Biochemist: Our target is an ABC transporter related protein from Ferrimonas, possibly just one domain of it: MHQLEIHNLHYRWPGSGRQLRLPKLTLEAGERAMLKGVSGSGKSTLLNLIAGVLRPDDGTLQLTGVELTQLSAGKRDRLRAESMGIVFQQFNLLPYLSVHDNIVLPLKFAPQRRQRVSDPEAEVSRLMDAMELPQSVLSRPVTELSVGQQQRVAVARALIGSPALILADEPTSALDPDSRDRFMALLTAQCQAAGSSLLLVSHDPALAECVDTQYQLQVDEQGTEVTRC

The starting binder is a nanobody: QVQLVESGGGLVQAGGSLRLSCAASGYTDRILMMGWFRQAPGKEREGVAAMVLIGDKTLYADSVKGRFTISRDKGKNTVYLQMDSLKPEDTATYYCAAYYLIGDSIILPQWGQGTQVTVSS

Structure prediction before any mutation:
């Protein structure tokens, strides 16, 4: 059973006549995959299609065996909330909320994720340790943390409640090589511990060592085609 | 989308008061937090005050604690910033911001156009 299964996905960029084409992308439980391509190739567009921000013009997209294109908008949102955690390149943490309040946010919107966490305070503390964040910052606003610490908080938020799929959008772009390697080791270990699959968007070739499968976004005259490497 | 309309800025003498308001419209039922940021010329934008709408938790920058009060009108998705004991260093463009969800996993900031507050000595 695939955690994520995409067939013949098409998305036409408004006003351009160009389109993003993805014939097939599959992600098994626990599998780690990478989407790579140059700036402007459509990596963010593809991530937004998977995350439900954009709607495809054609094709199928199944998340945990459920076809999203056949669900109402509200049901799609609930399935994504229950099944996905997202790690963004930029801060998408809520400024002035504490580290703790940012991390627990998905549990307020995903009852099944909430049910998998018997003690949210203990789980937050565990995730803090797992992401090598000092417990002393739990009550601080996230704006007081370094960029690398904020990204680790974003990972903890994405993982709480053990979603089936983690999407990570350029998660190491602000990190030096040693910090990048440490972050990726922590992220992949926690995805494995949670039983989560990982789909990573990055241009950094060094991250290829962290994944099982790679997909390339190739720009051509008709737009972008996504192929397995 | 969420649209934010700010009002209440202006010129005031040191020690005076102003009240800013920010009304949110559009898809407002997913707003998690609203707040105020400010930017003086040549400086980075800084947070001033914020309210988490679920539970009405308030947060303040140290530089404004005791002088500024954030509040809201629950029926209108409107937040207010009461600014008392104003100082010349409070002079800045004040921006309202709202953080909201699309689906369950995307938090997007929306910014207002800004309103000028000028405090003369």
């Amino acid at each position: 059973m695939h955690q994520l299964e995409i067939h013949n996905l098409h998305y036409r960029w408004p006003g351009s006549g160009r389109q993003l084409r993805l014939p097939k992308l599959t992600l098994e439980a626990g599998e780690r995959a990478m989407l790579k391509g140059v700036s402007g190739s459509g990596k963010s567009t593809l991530l937004n299609l998977i995350a439900g921000v954009l709607r495809p013009d054609d094709g199928t997209l199944q998340l945990t065996g459920v076809e999203l294109t056949q669900l109402s908008a509200g049901k799609r949102d609930r399935l994504r909330a229950e099944s996905m955690g997202i790690v963004f390149q930029q801060f998408n943490l809520l400024p002035y909320l504490s580290v703790h309040d940012n991390i627990v946010l998905p549990l307020k919107f995903a009852p099944q994720r909430r049910q998998r966490v018997s003690d949210p305070e203990a789980e937050v503390s565990r995730l803090m340790d797992a992401m090598e964040l000092p417990q002393s910052v739990l009550s601080r606003p996230v704006t007081e943390l370094s960029v690398g610490q904020q990204q680790r908080v974003a990972v903890a938020r994405a993982l709480i409640g053990s979603p089936a799929l983690i999407l990570a959008d350029e998660p190491t772009s602000a990190l030096d090589p040693d910090s990048r390697d440490r972050f990726m080791a922590l992220l992949t270990a926690q995805c494995q511990a949670a039983g989560s699959s990982l789909l990573l968007v990055s241009h950094d070739p060094a991250l290829a060592e962290c994944v099982d499968t790679q997909y390339q976004l190739q720009v051509d005259e008709q737009g972008t085609e996504v192929t397995r490497c | 989308q969420v649209q934010l309309v700010e009002s209440g800025g202006g010129l005031v003498q040191a020690g005076g008061s102003l009240r800013l308001s920010c009304a949110a419209s559009g898809y407002t039922d997913r707003i998690l937090m609203m707040g105020w940021f400010r930017q003086a010329p040549g400086k980075e934008r800084e947070g001033v005050a914020a309210m988490v709408l679920i539970g009405d938790k308030t947060l303040y920058a140290d530089s404004v604690k005791g002088r500024f009060t954030i509040s809201r009108d629950k029926g209108k998705n409107t937040v207010y910033l009461q600014m008392d004991s104003l100082k010349p260093e409070d002079t800045a463009t004040y921006y309202c911001a709202a953080y909201y969800l699309i689906g369950d996993s995307i938090i997007l900031p929306q910014w207002g156009q800004g309103t000028q507050v000028t405090v003369s000595s």

How does it sit on the target?

Structural biologist: It has no reliably predicted placement. All the structures and binding outcomes we discuss are computed rather than measured. Numbering runs sequentially along each chain, without an antibody scheme.

Biochemist: That is our baseline, then. In the first round, does D104G in CDR3 retain, exceed or fall short of its binding?

Structural biologist: It is predicted to exceed it by far. The nanobody now takes a defined pose, with G104 just grazing the target's helical residues D77, A81 and F109. Aspartate may have been crowded there, or repelled by target D77, while glycine also allows unusual backbone turns. D104G enters the baseline.

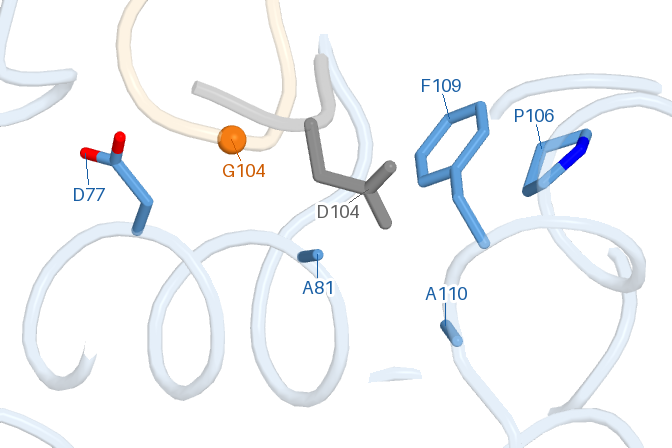
D104G with target D77, A81 and F109, showing the old side chain in gray, the new in orange and target residues in blue. Only one of the repeated predictions is pictured each time, with dashes for its possible hydrogen bonds; the description keeps to bonds found in a majority of the models.

Biochemist: Does G103D, next door, weaken the interaction?

Structural biologist: Yes, severely, in the prediction. G103 lies lightly against target A51, G52, D77 and R80, and with aspartate no dependable pose emerges. A negative charge near target D77 may be unwelcome, despite the nearby arginine. We keep glycine.

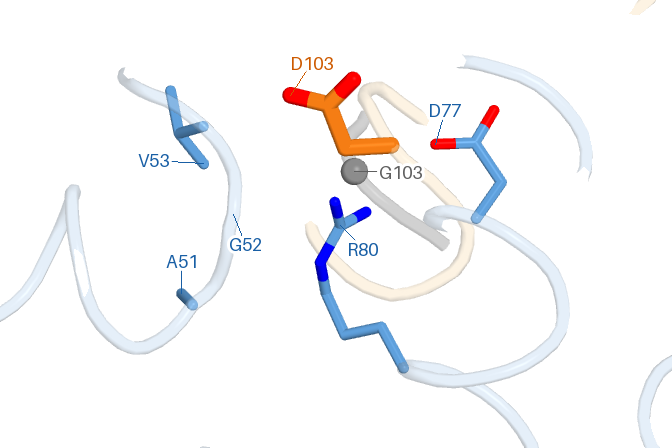
G103D with target A51, G52, D77 and R80.

Biochemist: What's the likely effect of Y99W/G103A/I107M, all in CDR3?

Structural biologist: A large predicted loss in binding. Y99 rests on target L94 and P95, whereas tryptophan keeps only L94. A103 settles against target A51, which binder I106 leaves. I107 has a backbone hydrogen bond to target N92 and packs against target L94 and L105, but methionine merely brushes target F88 and N92. Losing that anchor could matter, though no single change can be blamed.

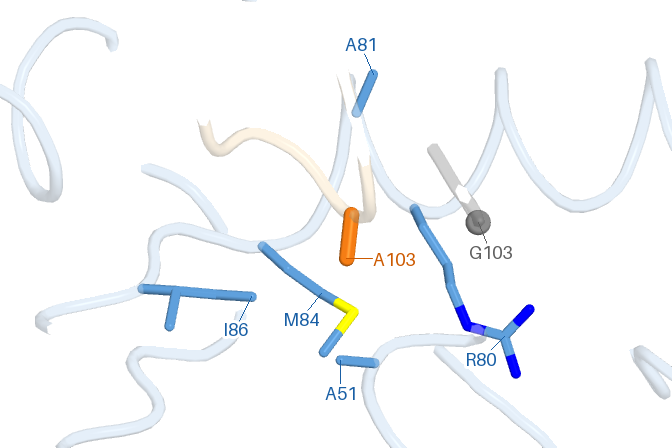
G103A with target A51, R80 and M84, the old binder laid onto the new pose.

Biochemist: Imagine the baseline with only G104Y. How would its affinity compare?

Structural biologist: Its predicted affinity is much lower. Where glycine hardly touches, tyrosine meets target R80, A81, M84, I86, P106 and R113 and hydrogen bonds to the A81 backbone. But the pose moves. Binder L32 gains target L105 and F109, while binder I106 gains a backbone hydrogen bond to target N92 and loses its packing against A51, I86 and F88. I infer that making room for the ring spoils a better fit.

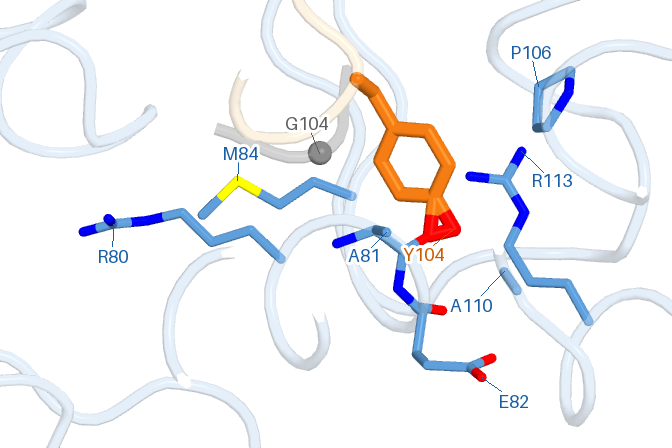
G104Y with target R80, A81, M84 and R113, the old binder laid onto the new pose.

Biochemist: Does Y99W/G103Y/I107T match, beat or fall short of the baseline?

Structural biologist: It is predicted to fall far short. The baseline has Y99 on target L94 and P95, G103 by target A51, and I107 bonded to target N92. This variant cannot be placed with confidence, so there are no new contacts to tell us which CDR3 change hurts.

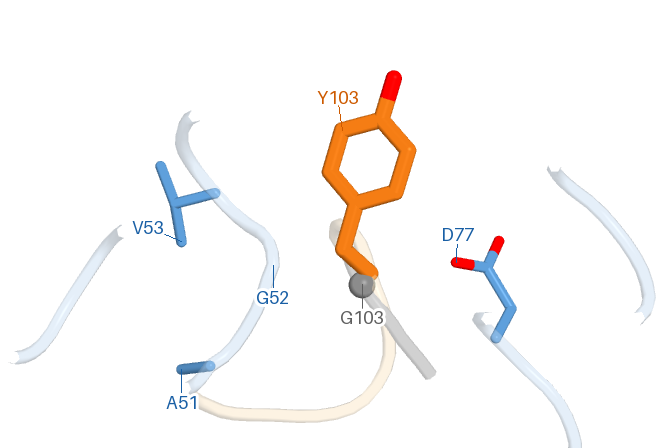
G103Y with target A51, G52, V53 and D77, the variant laid onto the earlier pose.

Biochemist: Does M33V, in CDR1, weaken the interaction?

Structural biologist: Yes, the modelled interaction is much weaker. Methionine lies along the target loop of L94, P95, Y96 and L97. Valine makes no lasting contact, the pose shifts, and binder I106 loses target A51. The shorter, branched side chain probably cannot reach the loop.

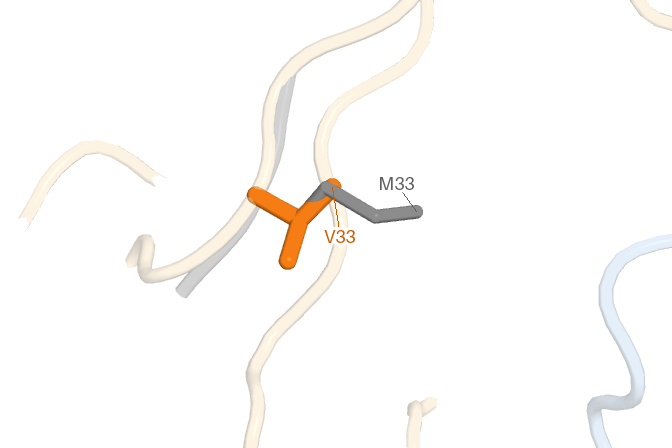
M33V, the old binder laid onto the new pose, with no target residue close enough to draw.

Biochemist: What should we expect from L59I in CDR2?

Structural biologist: Likely no real change in predicted binding. Leucine packs against target Y96 and L97, and isoleucine only skims them, suggesting that close packing here is not critical. The baseline keeps leucine.

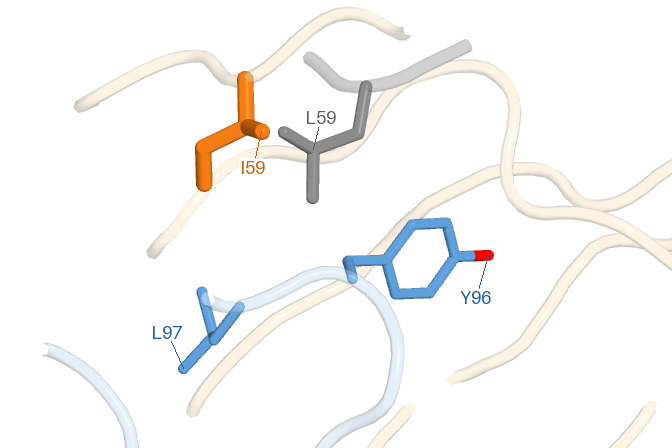
L59I with target Y96 and L97.

Biochemist: Suppose the only difference is M33K. How does affinity compare?

Structural biologist: It is computed to be far lower. Methionine's fit against the target loop from L94 to L97 gives way to no trustworthy pose at all. Lysine has the length that valine lacks, but its charge probably suits this hydrophobic surface poorly.

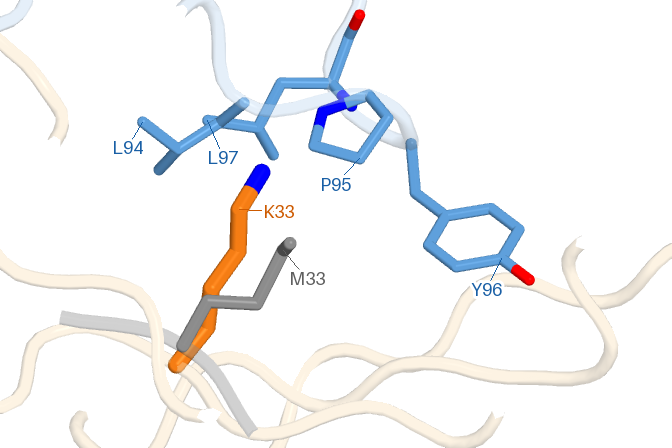
M33K with target L94, P95, Y96 and L97, the variant laid onto the earlier pose.

Biochemist: Does L59W retain, exceed or fall short of the baseline's binding?

Structural biologist: It is predicted to retain it. Tryptophan keeps leucine's packing against target Y96 and adds a hydrogen bond to that residue's backbone, but gives up target L97. Binder L32 also picks up target L105. The gains and losses may cancel, and L59 stays.

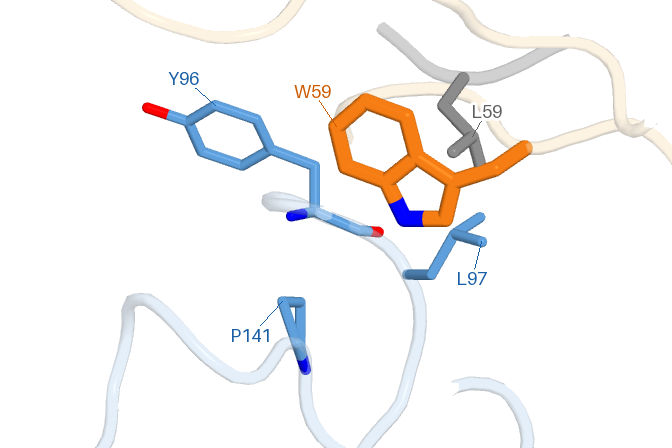
L59W with target Y96, L97 and P141.

Biochemist: Back in CDR3, does Y99F/G104F/I106V weaken the interaction?

Structural biologist: Yes, greatly, by prediction. In the baseline, Y99 meets target L94 and P95, G104 grazes the helical surface, and I106 nestles among target A51, V53, I86 and F88. The variant has no convincing pose. A ring at binder position 104 is suspect after G104Y, but this round cannot separate the changes.

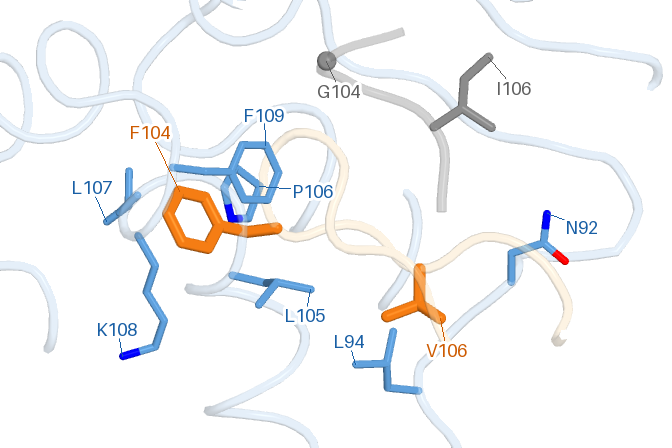
I106V and G104F with target N92, L94, L105 and F109, the variant laid onto the earlier pose.

Biochemist: What's the likely effect of S105V in the same loop?

Structural biologist: A gain in predicted binding. Serine packs only against target I86, while valine also reaches A51, R80 and M84. A branched nonpolar side chain seems better suited to this largely hydrophobic patch than a small hydroxyl. S105V joins D104G in the baseline.

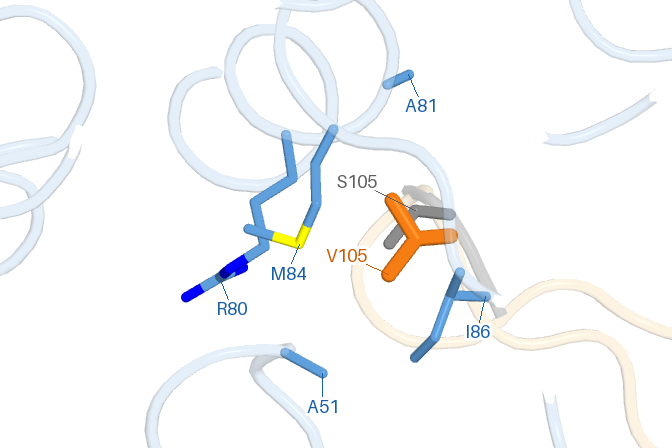
S105V with target A51, R80, M84 and I86.

Biochemist: Picture that new baseline with I54D in CDR2. Where does its affinity stand?

Structural biologist: Lower, as modelled. Neither residue holds a steady contact with the target, although binder V105 loses target A51. The effect may be indirect, and the local contacts don't explain it. We keep I54.

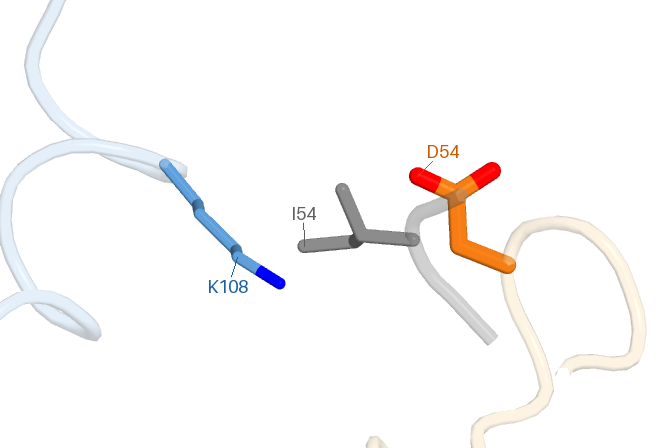
I54D with target K108.

Biochemist: Does G55L/Y99F/G103S, spanning CDR2 and CDR3, retain, exceed or fall short of the baseline's binding?

Structural biologist: It is predicted to exceed it by a wide margin. G55 has no stable contact, whereas leucine reaches target L97, D101 and K108. F99 keeps tyrosine's packing against target L94 and P95. In place of glycine's light touches, S103 hydrogen bonds to the backbone of target A51, rests on G52 and makes a backbone hydrogen bond to R80.

There are losses too: binder M33 leaves target L97, binder V105 leaves target A51, and binder I107 leaves target L94. The new packing and hydrogen bonds plausibly outweigh these, but no change can take the credit alone. All three are carried forward.

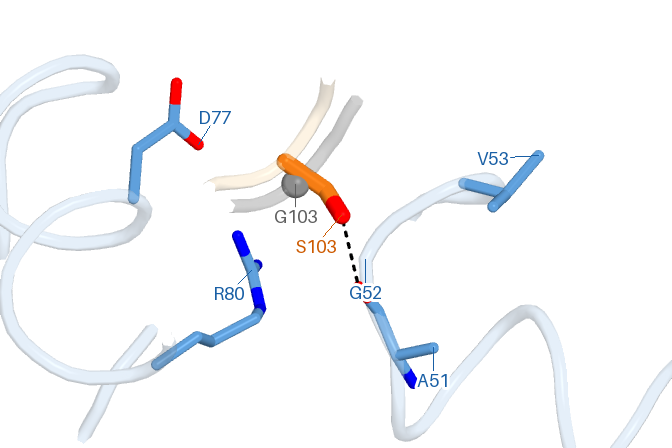
G103S with target A51, G52, D77 and R80.

Biochemist: Does G104A weaken the interaction?

Structural biologist: Yes, it is predicted to. Alanine presses on target D77 and A81, which glycine only grazes, but binder S103 loses its backbone hydrogen bond to target R80, and the binder's framework residue F37 loses target P95. Even a methyl group seems to disturb how the loop sits. G104 stays.

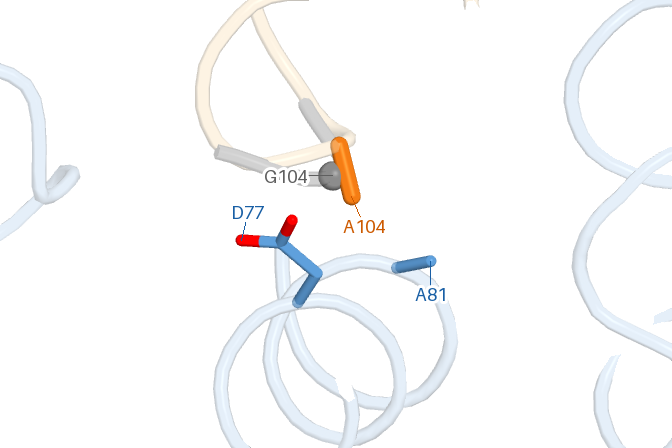
G104A with target D77 and A81.

Biochemist: Which design comes out best overall?

Structural biologist: The one carrying G55L/Y99F/G103S/D104G/S105V. It has a confidently modelled interface and is predicted to bind far better than the start: QVQLVESGGGLVQAGGSLRLSCAASGYTDRILMMGWFRQAPGKEREGVAAMVLILDKTLYADSVKGRFTISRDKGKNTVYLQMDSLKPEDTATYYCAAFYLISGVIILPQWGQGTQVTVSS

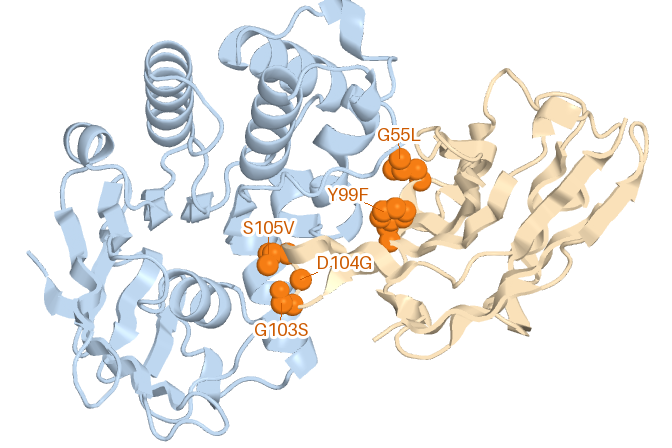
The whole final complex, with the target pale blue, the binder pale orange and side chains that differ from the start as orange spheres.

Biochemist: So what does this target want from a binder?

Structural biologist: The predictions favor a CDR3 with glycine at 104, followed by hydrophobic side chains. V105 lies on target R80, M84 and I86, I106 lies on target I86 and F88, and I107 makes a backbone hydrogen bond to target N92. They also favor small, polar S103 by target A51 and R80, aromatic F99 on target L94 and P95, and aliphatic L55 on target L97, D101 and K108, though these three are supported only as a set.

Along the target loop from L94 to L97, they favor a long, nonpolar side chain at binder position 33, with F37, V52, L59 and a backbone hydrogen bond from A61 completing the nanobody's hold. Position 59 tolerates isoleucine or tryptophan. In the final model, binder K57 also forms a salt bridge with target D101, binder I54 meets target K108 and binder L101 meets target F109, though K57 and L101 are never varied.

The predictions argue against aspartate at binder positions 54, 103 and 104, valine or lysine at 33, and added bulk at 104, where extra local contacts come with weaker predicted binding.